A tryptophan, set in a helix beside a tyrosine, was the most distinctive residue of this site on a DUF5071 domain-containing protein from Planctomycetota. The binder was a nanobody. All structures and binding effects here came from computation rather than experiment.

The target: MAIDVREHLPRDKFDIANAEALIALGHPAVSPVLPDLLEWLQDCNWPVSKPIGDFLTTLPNEMAPLIWTVLRGNDHVWKYWCIFRLISTMPADTAEQFRSELARLAEDPTETERQEELHEVAKDALNVLWPSDGG

The starting nanobody: EVQLVESGGGLVQPGGSLRLSCTTSTSLRFFAALGWYRQAPGKQRELVASIESGGDTNYADSMKGRFTISRDNARNTVFLEMNNLTTEDTAVYYCNALRLLDDGTFVNYWGQGTQVTVSS

Computed backbone of the complex, before any changes:
């Protein structure tokens, strides 16, 4: 049962020990707190984001709907890190659902999306996930 | 290969002002912290000001109210605005960038430094 998983939510950006305790429980035990774990990727310069991000990359199908919640929101910095850390590392078949939005960000960003470099990270993600073989 | 290039140093009279700039070769987004340090002859290198990725700033006590750190993400540039300078501010000023590596360790990158001389 996952009753104790909330007791191990990181207390701050330096709380590696609790992050590692959750990672050790793993999927599916941590499923109830995957949204909470995704919040630690709002700034991937936080030390706790490293082990959490590595763990979340192992769960692309579980994370995809949560990433959509971020992409539909207004936190462009969080979107940057979701694309950079998670979408870019997915198997291409799981990432396919994001391809159209990545293409829009790359070619037709709003001004605020451009200011947060979403067009650049989207271009990079597209190149990694679907490399061009025709120049 | 992160590169930091400082500019804006020089000779200034006491009471004067200078603005130092540090341009990085990569987006400021990838640094956990950016900062300015200084080293006067015969002294240890000391923190002047830092700014964390989330925007929080830290200043050495003697610099509070006189110096301001800021950044321009679009230009990959960190600034140090220095006001009310005294001869005790004479030093080489170094830009610093702190990066969290993939293995979970931190690395510091340093510029070559820019000389600030305060003399009448």
């Amino acid at each position: 049962m996952a009753i104790d998983v909330r007791e191990h939510l990181p207390r701050d950006k330096f709380d590696i020990a609790n992050a590692e305790a959750l990672i050790a429980l793993g999927h599916p035990a941590v499923s109830p707190v995957l949204p909470d774990l995704l919040e630690w990727l709002q700034d991937c310069n936080w030390p706790v984001s490293k082990p959490i991000g590595d763990f979340l990359t192992t769960l692309p199908n579980e994370m995809a709907p949560l990433i959509w919640t971020v992409l539909r929101g207004n936190d462009h910095v969080w979107k940057y890190w979701c694309i950079f850390r998670l979408i870019s590392t997915m198997p291409a078949d799981t990432a396919e659902q994001f391809r159209s939005e990545l293409a829009r960000l790359a070619e037709d960003p709003t001004e605020t999306e451009r200011q947060e470099e979403l067009h650049e990270v989207a271009k990079d993600a597209l190149n990694v996930l679907w490399p061009s073989d025709g120049g | 290969e992160v590169q930091l290039v400082e500019s804006g140093g020089g000779l200034v009279q006491p009471g004067g002002s200078l603005r130092l700039s540090c341009t990085t070769s990569t987006s400021l987004r990838f640094f956990a912290a950016l900062g300015w340090y200084r080293q006067a002859p015969g002294k240890q290198r000391e923190l002047v000001a830092s700014i964390e990725s989330g925007g929080d700033t830290n200043y050495a006590d003697s610099m509070k109210g006189r110096f301001t750190i800021s950044r321009d993400n679009a230009r990959n540039t960190v600034f140090l605005e220095m006001n009310n300078l005294t001869t005790e501010d004479t030093a080489v000023y170094y830009c610093n960038a702190l990066r969290l590596l993939d293995d979970g360790t931190f690395v510091n990158y340093w510029g070559q430094g820019t000389q600030v001389t305060v003399s009448s």

Numbering runs sequentially along each chain, without an antibody scheme, and all mutations were in the binder.

At the start, R29 and F30 in the binder's CDR1 lay against that aromatic pair, the target's Y80 and W81. In CDR2, E52 and S53 met the target's K13 and D43, while L100 and F106 in CDR3 rested on its P47.

## Trial 1

R29K, F31R and G54R were predicted to be very harmful, leaving no reliable pose. R29 had formed salt bridges with the target's E116 and E117 and hydrogen-bonded to its backbone; the other two had only grazed the target. Lysine keeps the charge but lacks arginine's flat, hydrogen-bonding head, which may have mattered.

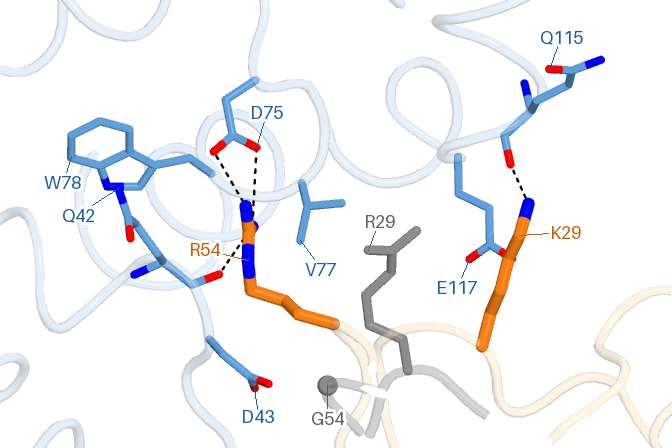
R29K and G54R near the target's D43, V77 and E117, with old side chains gray, new ones orange and target residues blue. Here and below, any dashes link polar atoms that lie close in one sampled model; a bond that most other predictions lack is treated as absent in the text.

## Trial 2

With N108D alone, the modelled interface improved, and this variant became the current lead. Neither side chain at this CDR3 position touched the target steadily, so the contacts offered no explanation.

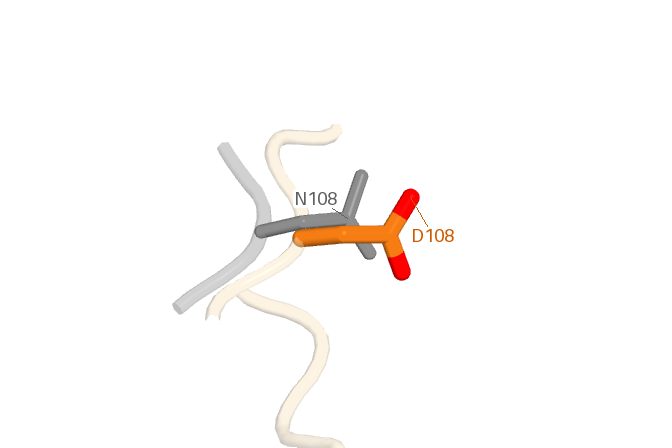
N108D, with no target residue near enough to draw.

## Trial 3

The modelled interface deteriorated sharply with F30L, F31N and S53K, and no pose could be trusted. F30 had nestled against the target's Y80, W81 and F84, and S53 had hydrogen-bonded to its D43. Losing either interaction could have contributed, as could the change at the peripheral F31.

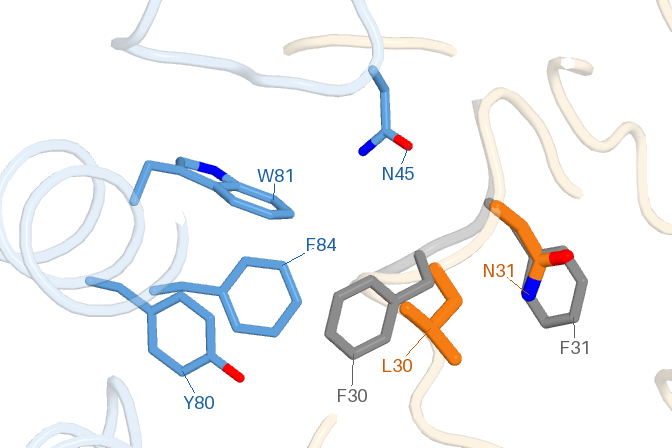
F30L and F31N, laid onto the earlier pose, near the target's N45, Y80, W81 and F84.

## Trial 4

N58D, L100N and D108N were predicted to do great harm, with no dependable pose. Only L100 had made steady contact, against the target's N45, P47 and K50, and a polar amide may replace such packing poorly. D108N also undid the earlier helpful mutation.

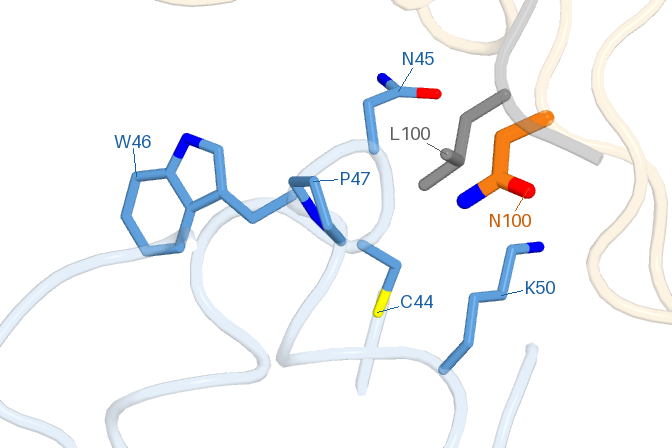
L100N beside the target's N45, P47 and K50.

## Trial 5

L100I, by itself, was predicted to be harmful. Leucine's contacts with the target's N45, P47 and K50 gave way to packing against W46 alone. Isoleucine is equally large and greasy but branches nearer the backbone, so shape probably mattered here.

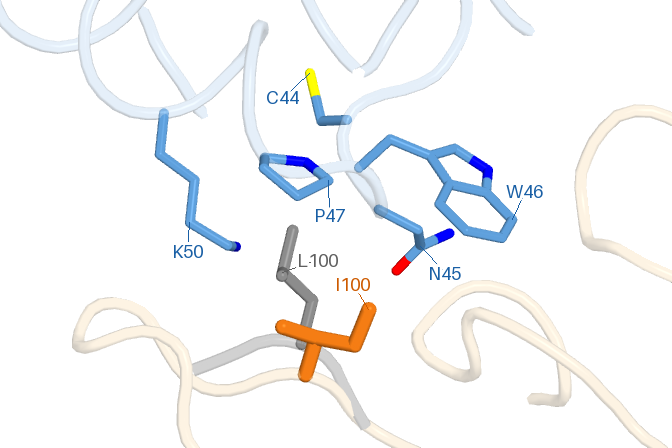
L100I near the target's N45, W46, P47 and K50.

## Trial 6

F31I, G54N and L98R together improved the modelled interface and joined the current lead. Position 31 still only brushed the target's N45, position 54 its D43, and position 98 made no lasting contact. The contacts did not account for the gain.

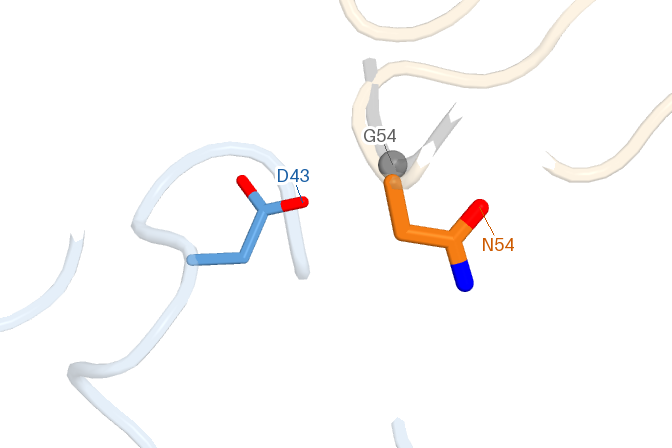
G54N beside the target's D43.

## Trial 7

Under N54G, R99K and D102R, the modelled interface deteriorated. D102 had formed a salt bridge with the target's K50. In a shifted pose, arginine instead lay against the target's F84, T89 and V128 and hydrogen-bonded to S88, with a backbone bond to R85. K99 skimmed the target's Y80 and F84. Meanwhile, position 54 lost its faint contact and R29 left the target's aromatic pair, losses that may have outweighed the gains.

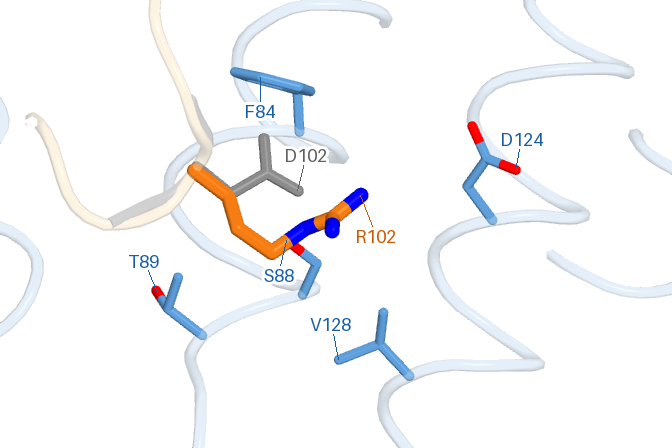
D102R, with the old binder laid onto the new pose, near the target's F84, S88, T89 and V128.

## Trial 8

R29K, L100I and F106L were conservative mutations, yet were predicted to be severely harmful, and the pose became uncertain. They altered R29's network around the target's E116 and E117, along with both side chains resting on its P47. L100I had already hurt alone; the others' shares were unresolved.

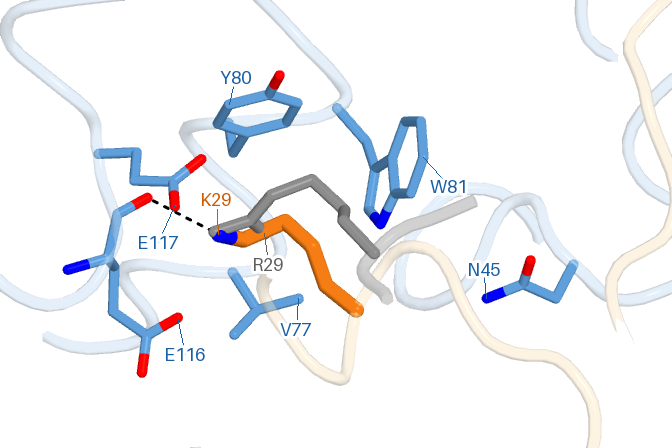
R29K among the target's N45, Y80, W81, E116 and E117.

## Trial 9

L28I, R99K and D102R were predicted to be helpful and were carried into the current lead. Positions 28 and 99 had no steady contacts before or after. R102 again traded aspartate's salt bridge for packing against the target's F84 and T89 and hydrogen bonds with S88 and R85. Its long stem and polar tip seemed suited to this mixed surface.

The pose shifted, and F30 took over R29's backbone hydrogen bond to the target's N45, while R29 left Y80 and W81. Trial 7 shared two of these mutations, so keeping N54, adding I28 or both apparently made the difference.

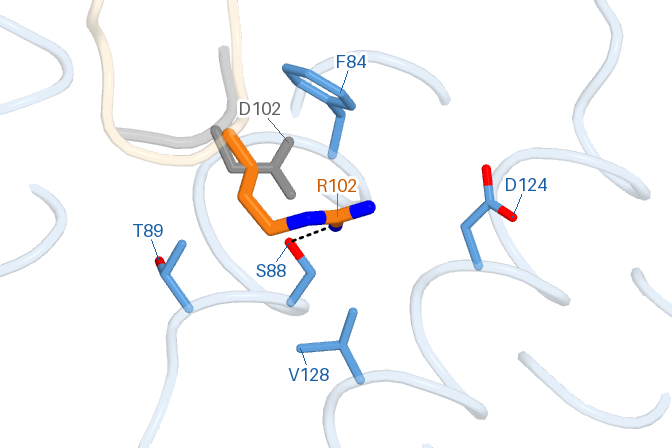
D102R, with the old binder laid onto the new pose, beside the target's F84, S88 and T89.

## Trial 10

R29T, F30V and N54D were predicted to be harmless, with no clear benefit, so the current lead stayed. The pose moved. T29 hydrogen-bonded to the target's E116 in place of a salt bridge, and the smaller V30 held its Y80 and W81 but lost V77, E116 and E117. D54 gained a salt bridge with the target's K13 and a hydrogen bond to W46, perhaps compensating.

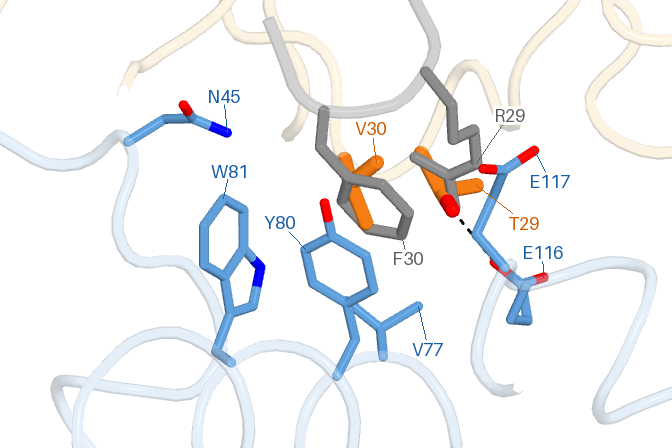
F30V and R29T near the target's Y80, W81, E116 and E117.

## Trial 11

F30R, A32E and N54R made the modelled interface deteriorate greatly. R30 kept much of phenylalanine's packing and added a salt bridge with the target's E116. R54 reached the target's D75, while E32, like alanine, sat against its N45. Although R102 lost a backbone hydrogen bond, the contacts poorly explained so large a decline. Partly burying new charges may have cost more than the salt bridges returned.

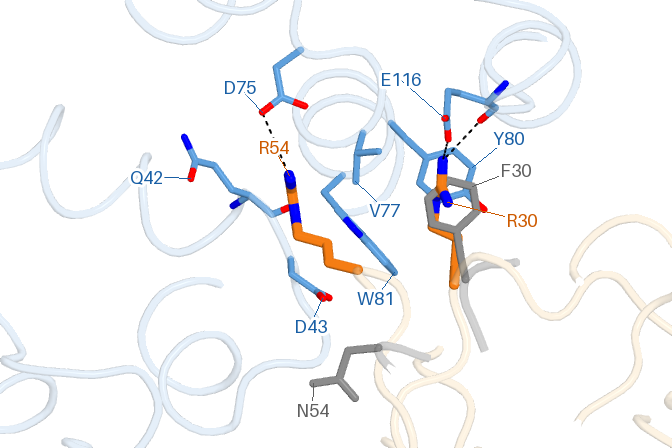
F30R and N54R near the target's D75, Y80, W81 and E116.

## Trial 12

The prediction for L100W, L101Q and G104Y was very harmful, with no credible pose. L100 had fitted against the target's C44 and F84, L101 had grazed F84 and R85, and G104 had made a backbone hydrogen bond to K50. Two large rings may have crowded this stretch.

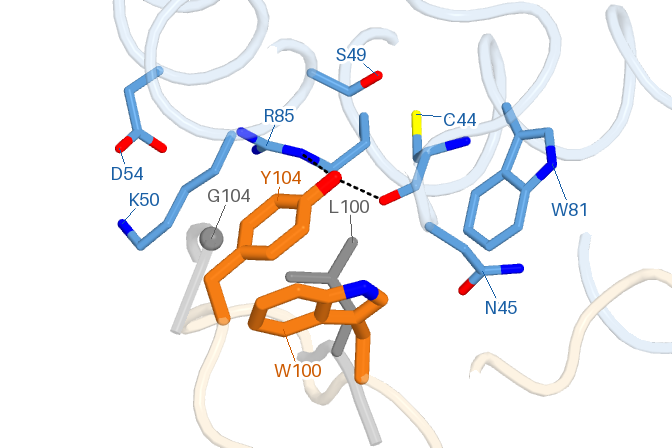
L100W and G104Y near the target's C44, K50, W81 and R85.

## Trial 13

With A32T, R102W and G104D, the modelled interface deteriorated badly and no convincing pose emerged. Tryptophan could not reproduce the polar tip of R102, which had reached across to the target's S88. The other mutations enlarged small residues lying against its N45 and K50, so any of the three could have hurt.

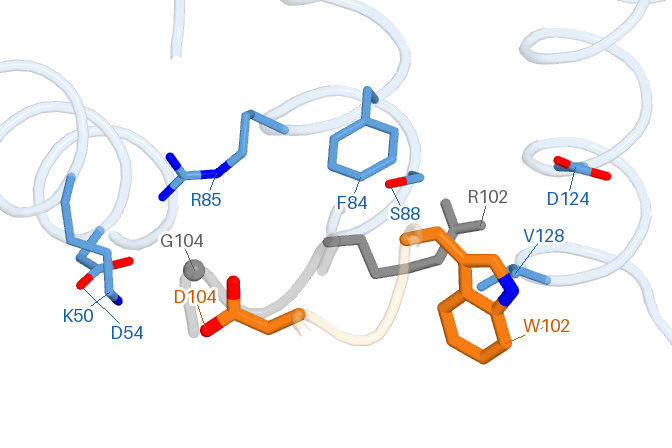
R102W and G104D near the target's K50, F84, R85 and S88.

## Trial 14

A32Y, R102W and G104W were predicted to be highly harmful. Y32 still touched the target's N45, and W104 spread over its I16, P47, K50 and P51. However, W102 held none of arginine's contacts, and in the shifted pose S27 and F30 lost hydrogen bonds to the target's E117 and N45. The new packing apparently could not repay those losses.

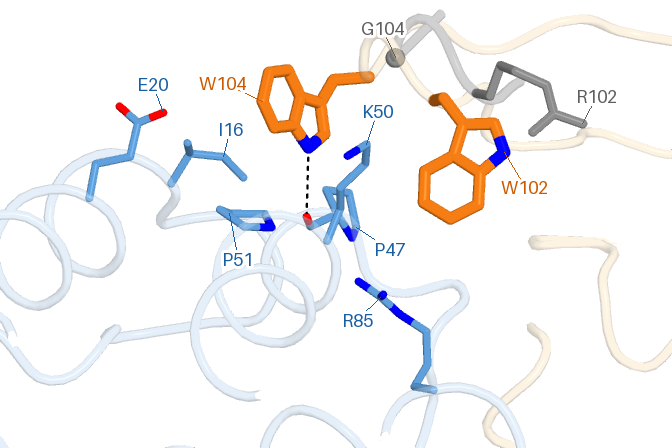
G104W and R102W, with the old binder laid onto the new pose, near the target's I16, P47, K50 and R85.

## Trial 15

A large deterioration of the modelled interface followed S27Y, L100F and G104S, leaving the pose in doubt. S27 had hydrogen-bonded to the target's E117, and tyrosine puts its hydroxyl much farther out. Phenylalanine might also have misfitted against the target's C44 and F84, or serine restricted the backbone near its K50.

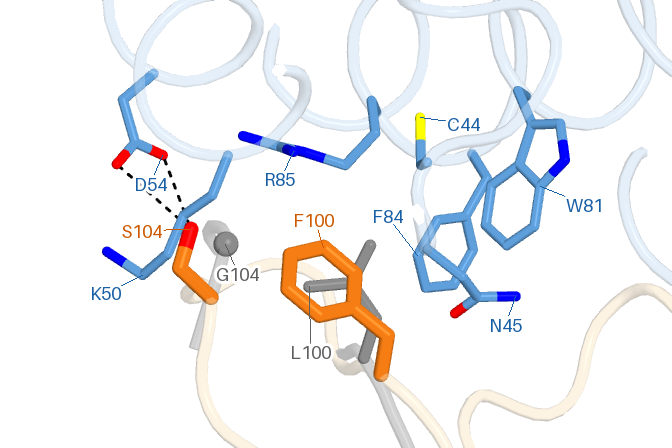
L100F and G104S near the target's C44, K50 and F84.

## Trial 16

R29Y, L100M and L101F were predicted to be strongly harmful, yielding no reliable pose. Tyrosine removed the charge that paired with the target's E116, though trial 10 had tolerated that loss. Its bulk, or the reshaping of both leucines near the target's F84, may have mattered more.

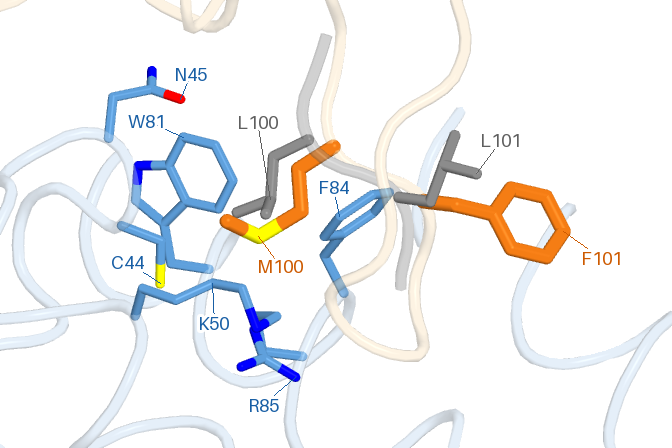
L100M and L101F near the target's C44, F84 and R85.

## What the target asked for

The best design came from trial 9 and carried L28I, F31I, G54N, L98R, R99K, D102R and N108D. Its interface was confidently modelled and predicted to be far better than the starting one.

Its sequence: EVQLVESGGGLVQPGGSLRLSCTTSTSIRFIAALGWYRQAPGKQRELVASIESNGDTNYADSMKGRFTISRDNARNTVFLEMNNLTTEDTAVYYCNARKLLRDGTFVDYWGQGTQVTVSS

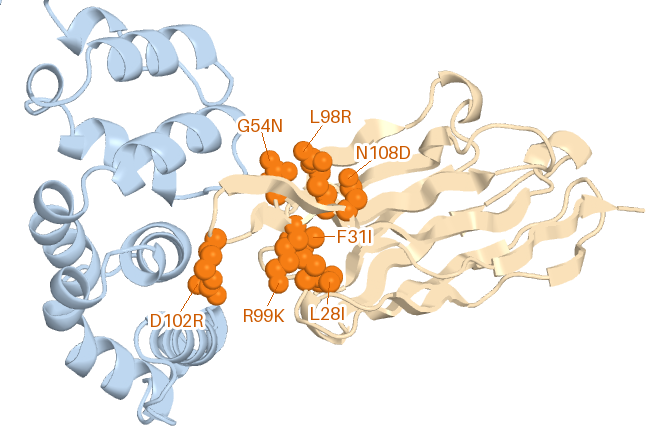
The whole final complex, with the target pale blue, the binder pale orange and side chains changed from the start as orange spheres.

In CDR1, the predictions favored a hydrophobic residue at 30, ideally phenylalanine, against the target's Y80 and W81. Beside it, S27 and R29 supplied polar partners for the target's E117 and E116, and a small A32 fitted against its N45. Threonine at 29 and valine at 30 were tolerated in combination with D54.

In CDR3, they favored leucine at 100 against the target's C44 and F84, and arginine at 102, in the right background, reaching its F84, S88 and T89. G104 and F106 met the target's K50 through backbone and ring, respectively. Aspartate at 108 helped without steady contact.

The predictions argued against replacing L100, even with isoleucine. More tentatively, since these mutations came in groups, they disfavored tryptophan at 102, larger residues at 32 and 104, and arginine at 30 or 54, even when these added contacts.